Target, an XRE family transcriptional regulator from Verrucomicrobiales: MATRSLSKSFGGVVRAHRTKQNLTQEQVAERAGIHPTYVGMVERGERNCSLDIAAEIATALEVPLSQLVEEAEVSQRKKAIPVNRKGRQL

Starting antibody Fv: VH: QVQLQESGPGLVKPSETLSLTCTVSGGSLSSTISTWIRQPPGKGLEWIGYISPRRYTHYNPSLKSRVTISVDTSKSQFSLKLSSVTAADTAVYYCATIGYDGPRDGYAMDVWGHGTTVTVSS VL: DIQMTQSPSSVSASVGDRVTITCRASQGIFNILAWYQQKPGKAPKLLIYAASTLQSGVPSRFSGSGSGTDFTLTISSLQPEDFATYYCQQSLVTPYTFGQGTKVEIK

Folding the sequences together gives this model.
């Protein structure tokens, strides 16, 4: 089964938590000590962030990194593109 | 025009706490990132840390356990405390701000104090 | 941490020369890079932010270029007042880090 990039799924999870808390990307960046441009790129899956950056973002959101990663893996499975036995995309 | 001036003791004994204050005039702390930088004699610049407008602090990991940066808005001041100093902490200490106008997009330090020399010696 | 490496350590040049200083980041920092000038006994002064944007009041002979990991500061026609040490600095992630500096000597 083909799967979506973990970076894209993680970015979606980060965005969901940020918006649920009514935080801007700048406010998350301020908490995390990173530039707002980096937060935006992580959320859109445009950058594979390091574990250290992911951890700072998690701290900024007040959510354990393990929970964000778990949610990203779950989201990755839900958005997986099904393939048949011949590997053809459905 | 925003101006910054460092103040504090020039001589500190080993194992004691270095304490500096930056006084801001002609501007507001409410919208700037307030930063401390140091420069040992004959050496390059080292970022110590900063405090954000909403009071989030970020410190250089090499100093993290010894550093506290704080703000007193009623006095238009922000401060640096560096505990357990040694001769390696001898440096010129600068305060600087990152404004949220043009240079904020680059997060560059656009206003600097004049620097104050701190010597750690017995 | 993102390490910033400047080259060369020093340069000796004549008034009117073009001087080029390079700065390399240990990982991509987009354009989140600043250049500072420091004269002896003085605080650093911001010259360029966002890799290529000239700070207000800075002479147009200064220019910056680059993105990602490789950056350049150019002084198109060196003047006597440009004798100084120049530092690059990244501010993508904390801790903010500086290059080791490049001393420009007029000769």
């Amino acid at each position: 089964m083909a799967t979506r990039s973990l970076s894209k799924s993680f970015g979606g999870v980060v965005r969901a938590h940020r918006t649920k808390q009514n935080l801007t990307q700048e406010q998350v960046a301020e908490r995390a000590g990173i530039h707002p441009t980096y937060v935006g790129m992580v959320e859109r899956g445009e950058r594979n962030c390091s574990l250290d950056i992911a951890a700072e973002i998690a701290t900024a959101l007040e959510v354990p990194l393990s929970q964000l990663v778990e949610e990203a893996e779950v989201s990755q499975r839900k958005k997986a593109i099904p393939v048949n036995r011949k590997g053809r995309q459905l | 025009q925003v101006q910054l001036q460092e103040s504090g003791p020039g001589l500190v004994k080993p194992s004691e706490t270095l304490s500096l204050t930056c006084t801001v005039s002609g501007g507001s702390l409410s919208s700037t990132i307030s930063t401390w930088i140091r420069q040992p004699p004959g050496k390059g610049l080292e970022w110590i840390g900063y405090i954000s407008p909403r009071r989030y602090t970020h410190y250089n990991p090499s100093l993290k356990s010894r550093v506290t940066i704080s703000v007193d808005t009623s006095k238009s001041q922000f401060s640096l405390k560096l505990s357990s100093v040694t001769a390696a902490d001898t440096a010129v200490y600068y305060c600087a701000t990152i404004g949220y106008d043009g240079p904020r997009d680059g997060y560059a330090m656009d206003v600097w104090g004049h620097g104050t020399t701190v010597t750690v010696s017995s | 941490d993102i390490q910033m490496t400047q080259s060369p350590s020093s340069v000796s040049a004549s008034v009117g020369d073009r001087v080029t200083i390079t700065c390399r980041a240990s990982q991509g920092i987009f354009n989140i890079l600043a250049w500072y000038q420091q004269k002896p006994g003085k605080a650093p002064k911001l010259l360029i932010y966002a890799a290529s944007t000239l700070q207000s009041g800075v002479p147009s002979r200064f220019s910056g270029s680059g993105s990602g990991t490789d950056f350049t500061l150019t002084i198109s026609s060196l003047q006597p007042e440009d004798f100084a040490t120049y530092y690059c600095q990244q501010s993508l992630v904390t801790p903010y880090t500086f290059g080791q500096g490049t001393k420009v000597e007029i000769k």

The site centres on the target's G33-I34-H35 loop and its flanking helices. CDR-H2 meets E30 and R31, CDR-H3 covers H35 and P36, CDR-L3 hydrogen-bonds to the loop's backbone, and CDR-L1 reaches M41 and R47. Antibody residues are marked heavy or light and numbered sequentially along each chain; unmarked residues are the target's. All structures and changes in binding here are computed, not measured.

Heavy R54L/Y107W brings a steep predicted decline from the starting design. Heavy R54 in CDR-H2 forms a salt bridge with E30, which leucine cannot do, and tryptophan enlarges the CDR-H3 ring lying against H35 and P36. The mutant cannot be placed reliably on the target, so either mutation could be responsible.

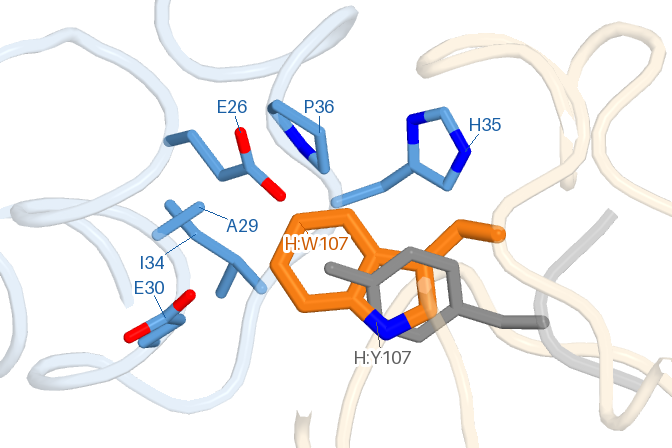
Heavy Y107W near E30, H35 and P36, with the old side chain gray, the new one orange and target residues blue. Here and below, any dashes link polar atoms that lie close in one sampled model; the text goes by what most predictions agree on, which may be fewer bonds.

Heavy H58I/light F30W, placed in the incumbent, shifts modelled binding sharply for the worse. Heavy H58 hydrogen-bonds to the backbone of E30, R31 and G33, while light F30 rests on M41 and R47. Isoleucine's side chain cannot make those bonds, a plausible cost, though the new complex is too uncertain to confirm it.

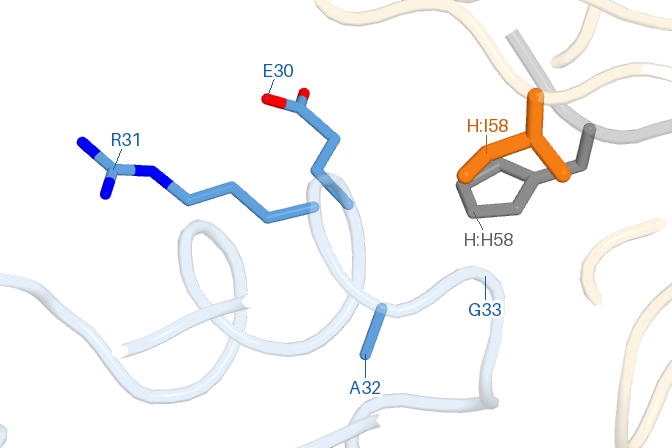
Heavy H58I beside E30, R31, A32 and G33.

Heavy H58F/light I32V is predicted to weaken binding greatly. Phenylalanine keeps a ring at heavy 58 but lacks histidine's hydrogen-bonding nitrogens, and valine shortens the CDR-L1 side chain touching H35. No dependable structure emerges to show which matters more.

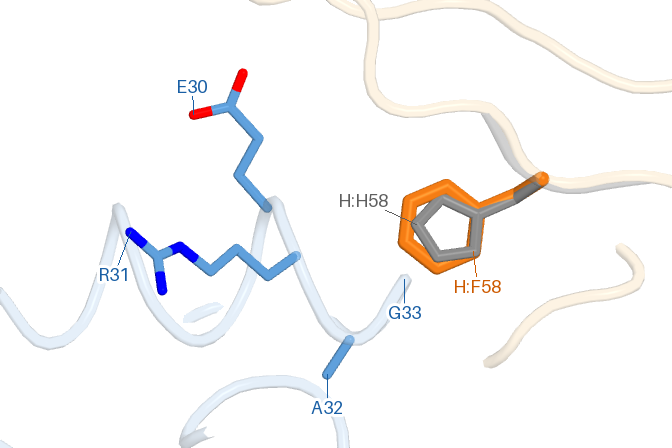
Heavy H58F laid onto the earlier pose, with E30 through G33.

Relative to the incumbent, heavy R54S/light F30L makes a better predicted binder. Serine gives up the E30 salt bridge and only grazes E30 and R31. Leucine keeps the hydrophobic contact with M41 and trades R47 for T37. Meanwhile, heavy Y50 replaces heavy H58 in bonding to the E30 backbone, and heavy Y56 moves its hydrogen bond from R31 to E62. The gain may come from this rearrangement or from leucine's fit. Both mutations carry forward.

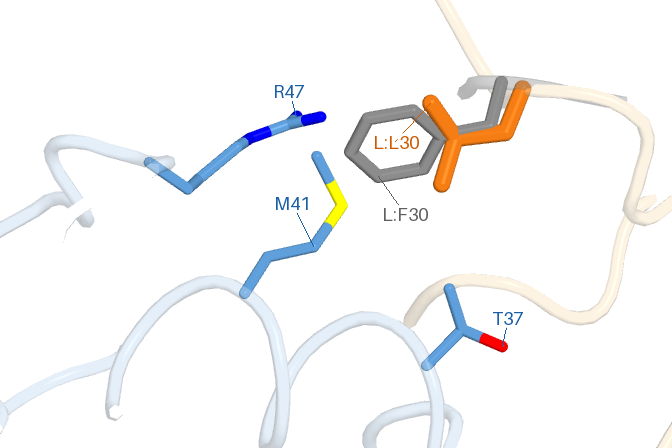
Light F30L among T37, M41 and R47.

The computed affinity of heavy S54R/light V93I comes out about even with the incumbent, which stays. Arginine recovers the E30 salt bridge, and the earlier CDR-H2 hydrogen bonds return. In CDR-L3, isoleucine keeps valine's contact with I34 but exchanges Y38 for I53. The salt bridge seems to offer little net benefit, although the two mutations could be cancelling each other.

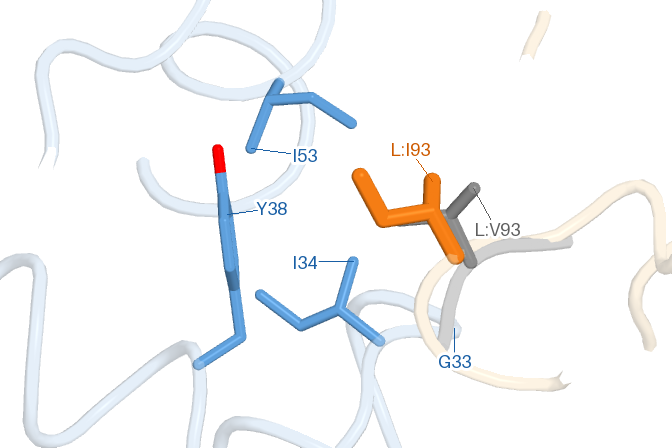
Light V93I with I34, Y38 and I53.

For heavy Y56N/light L92T, the prediction is a large drop from the incumbent. Heavy Y56 lies against R31 and T59 while bonding to E62, and light L92 leans on Y38. Both replacements are shorter and probably lose that packing, but the mutant's placement is unresolved.

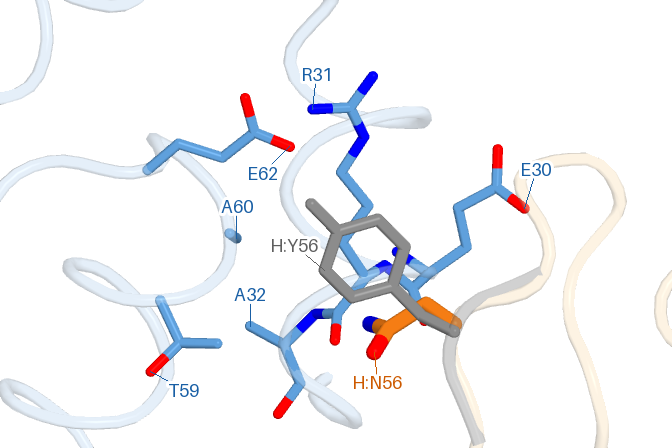
Heavy Y56N overlaid on the earlier pose, near R31, T59 and E62.

Putting heavy Y56E/light G28P into the incumbent shifts predicted binding very unfavorably. Light G28 only brushes R47 to begin with, and neither new residue holds a target contact. The antibody moves, losing hydrogen bonds from heavy Y50 to E30 and light T94 to G33. Glutamate removes an aromatic surface and may also be repelled by E62.

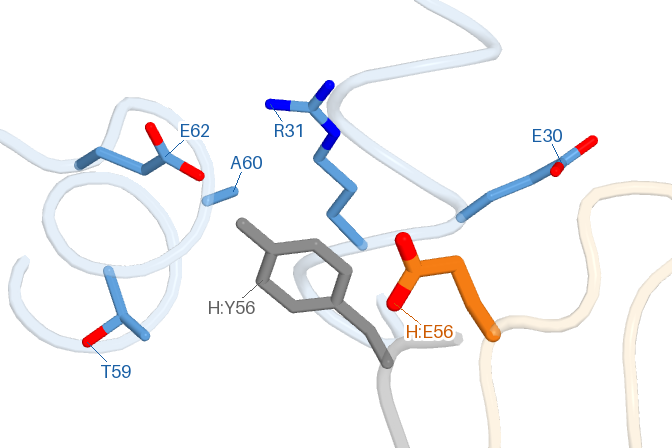
Heavy Y56E with E30, R31, T59 and E62.

Heavy G102R/A108K improves modelled binding and becomes the incumbent. Neither CDR-H3 position touches the target consistently, before or after, so the contacts do not explain the gain. Extra positive charge might suit a site bearing several glutamates.

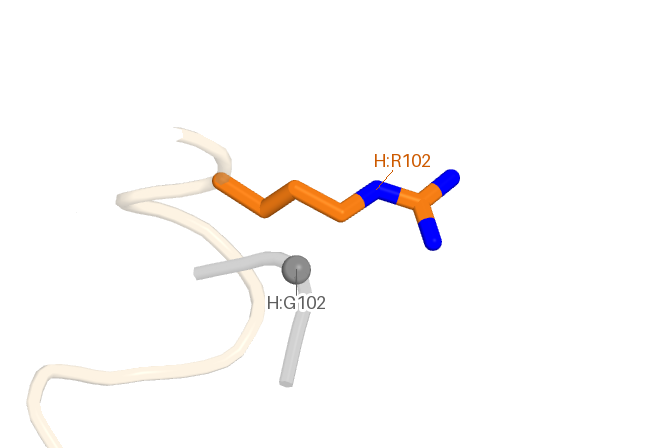
Heavy G102R, with the old binder laid onto the new pose and no target residue close enough to draw.

Compared with that incumbent, heavy S52K/Y100G is expected to be a far poorer binder. Lysine touches E30 as serine does, without forming a salt bridge, and glycine removes the packing of heavy Y100 against E26. The antibody shifts, and heavy I33 and heavy Y50 lose hold of E30, perhaps because lysine needs more room.

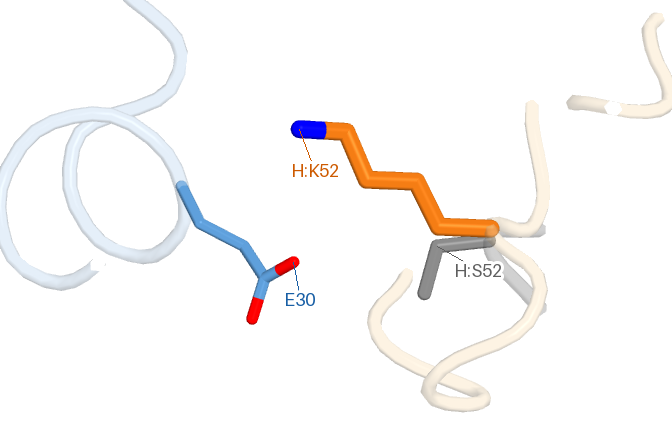
Heavy S52K beside E30, with the old binder laid onto the new pose.

In predicted affinity, heavy S52I/light I32L comes out far behind. The new side chains keep their respective partners, E30 and H35, but heavy I33 and heavy Y50 again lose E30, and heavy Y56 leaves T59. Bulk at heavy 52 may disturb its neighbours, though the light mutation could contribute.

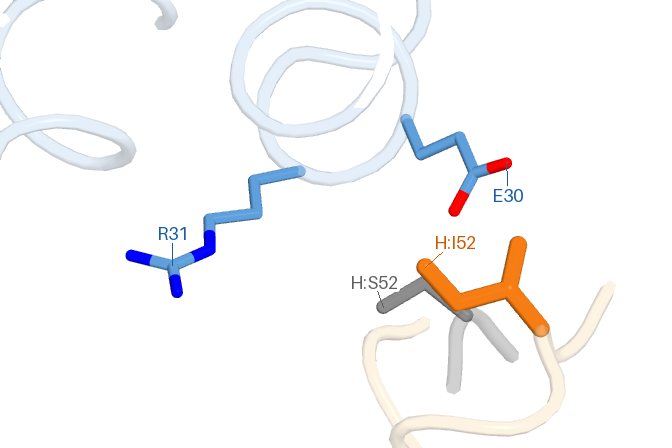
Heavy S52I next to E30 and R31.

Heavy I33R/S52K registers a severe computed decline from the incumbent. Both original residues sit against E30, so positive charges look complementary, yet the mutant finds no convincing binding arrangement. Two long side chains may simply crowd this glutamate and repel each other.

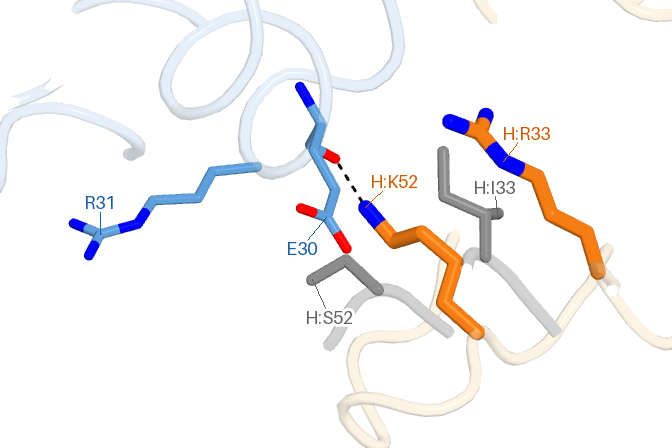
Heavy I33R/S52K with E30 and R31.

Heavy Y50D/light I32L, added to the incumbent, moves expected binding strongly downward. Aspartate cannot reproduce tyrosine's hydrogen bond to the E30 backbone and brings negative charge toward an acidic residue. Leucine changes the branching beside H35. Without a trustworthy structure, both explanations remain tentative.

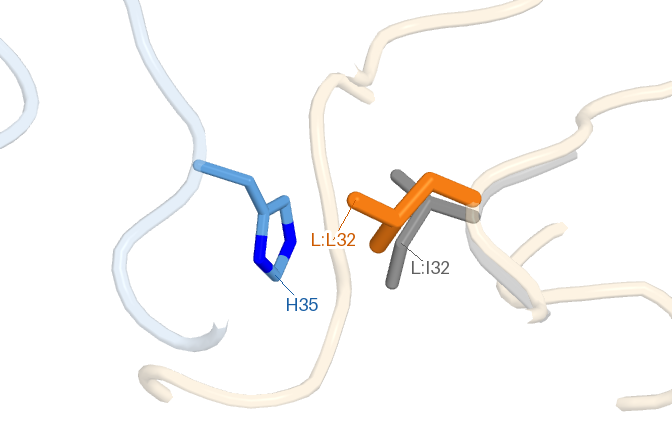
Light I32L superimposed on the earlier pose, beside H35.

Heavy G106A improves predicted binding and is kept. Glycine has no lasting target contact, and alanine only skims H35, but two interactions appear elsewhere in CDR-H3: heavy R102 forms a salt bridge with E26, and heavy D105 hydrogen-bonds to T37. As a lone mutation, it earns the credit. Alanine restricts the backbone more than glycine does, so it may steady the loop in a shape that presents those side chains.

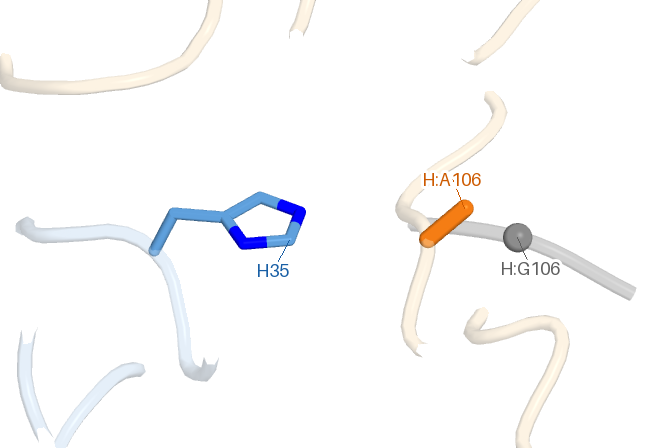
Heavy G106A alongside H35.

Against the updated incumbent, heavy I33P/S52K makes a much poorer binder in the model. Proline loses isoleucine's contact with E30, while lysine still touches it. Heavy S54 gains a hydrogen bond to E30 and heavy Y56 switches its bond from E62 to R31, but heavy Y50 and heavy P53 both lose E30. The new contacts apparently do not repay the losses.

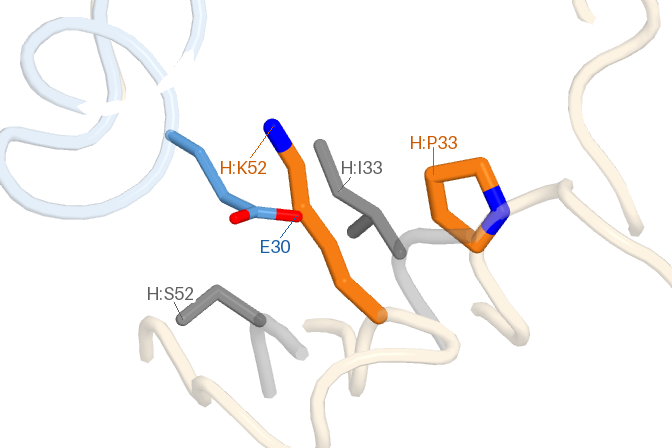
Heavy I33P/S52K around E30.

The modelled affinity of heavy S52I/Y107N falls far behind the incumbent's. Isoleucine adds bulk beside E30, and asparagine removes the ring covering H35 and P36. Either could be costly, and the mutant's geometry is too doubtful to separate them.

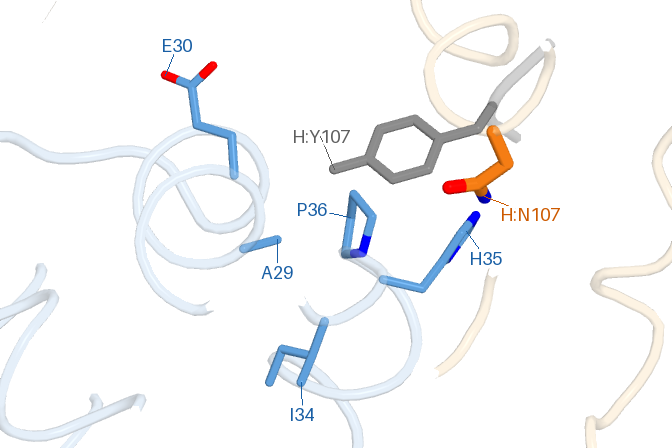
Heavy Y107N laid onto the earlier pose, near I34, H35 and P36.

The best design overall carries heavy R54S/G102R/G106A/A108K and light F30L, and is predicted to bind far better than the start, with a confidently modelled interface.

Its sequence: VH: QVQLQESGPGLVKPSETLSLTCTVSGGSLSSTISTWIRQPPGKGLEWIGYISPSRYTHYNPSLKSRVTISVDTSKSQFSLKLSSVTAADTAVYYCATIGYDRPRDAYKMDVWGHGTTVTVSS VL: DIQMTQSPSSVSASVGDRVTITCRASQGILNILAWYQQKPGKAPKLLIYAASTLQSGVPSRFSGSGSGTDFTLTISSLQPEDFATYYCQQSLVTPYTFGQGTKVEIK

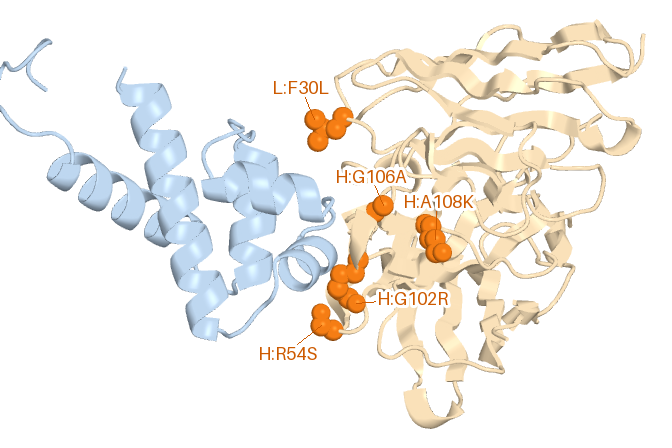
The final complex, with the target pale blue, the binder pale orange and side chains that differ from the start as orange spheres.

The predictions favor a binder that hydrogen-bonds to the backbone in and around the target's loop, using heavy Y50, heavy H58, heavy Y107, light L92 and light T94. Around that core, they favor tyrosines at heavy 56 and heavy 107 for packing, and aliphatic side chains at light 30, light 32 and light 93 against M41, H35 and I34, respectively. E30 seems best served by a small serine at heavy 52 alongside heavy I33, with no salt bridge required. In CDR-H3, the preferred combination has alanine at heavy 106, with heavy R102 reaching E26 and heavy D105 reaching T37.

They argue against bulk at heavy 52, acids at heavy 50 or heavy 56, nonpolar replacements for heavy H58, and swapping heavy Y107 for tryptophan or asparagine. All of those warnings come from double mutants, so the most persuasive are the ones that recur with different partners, especially keeping heavy 52 small.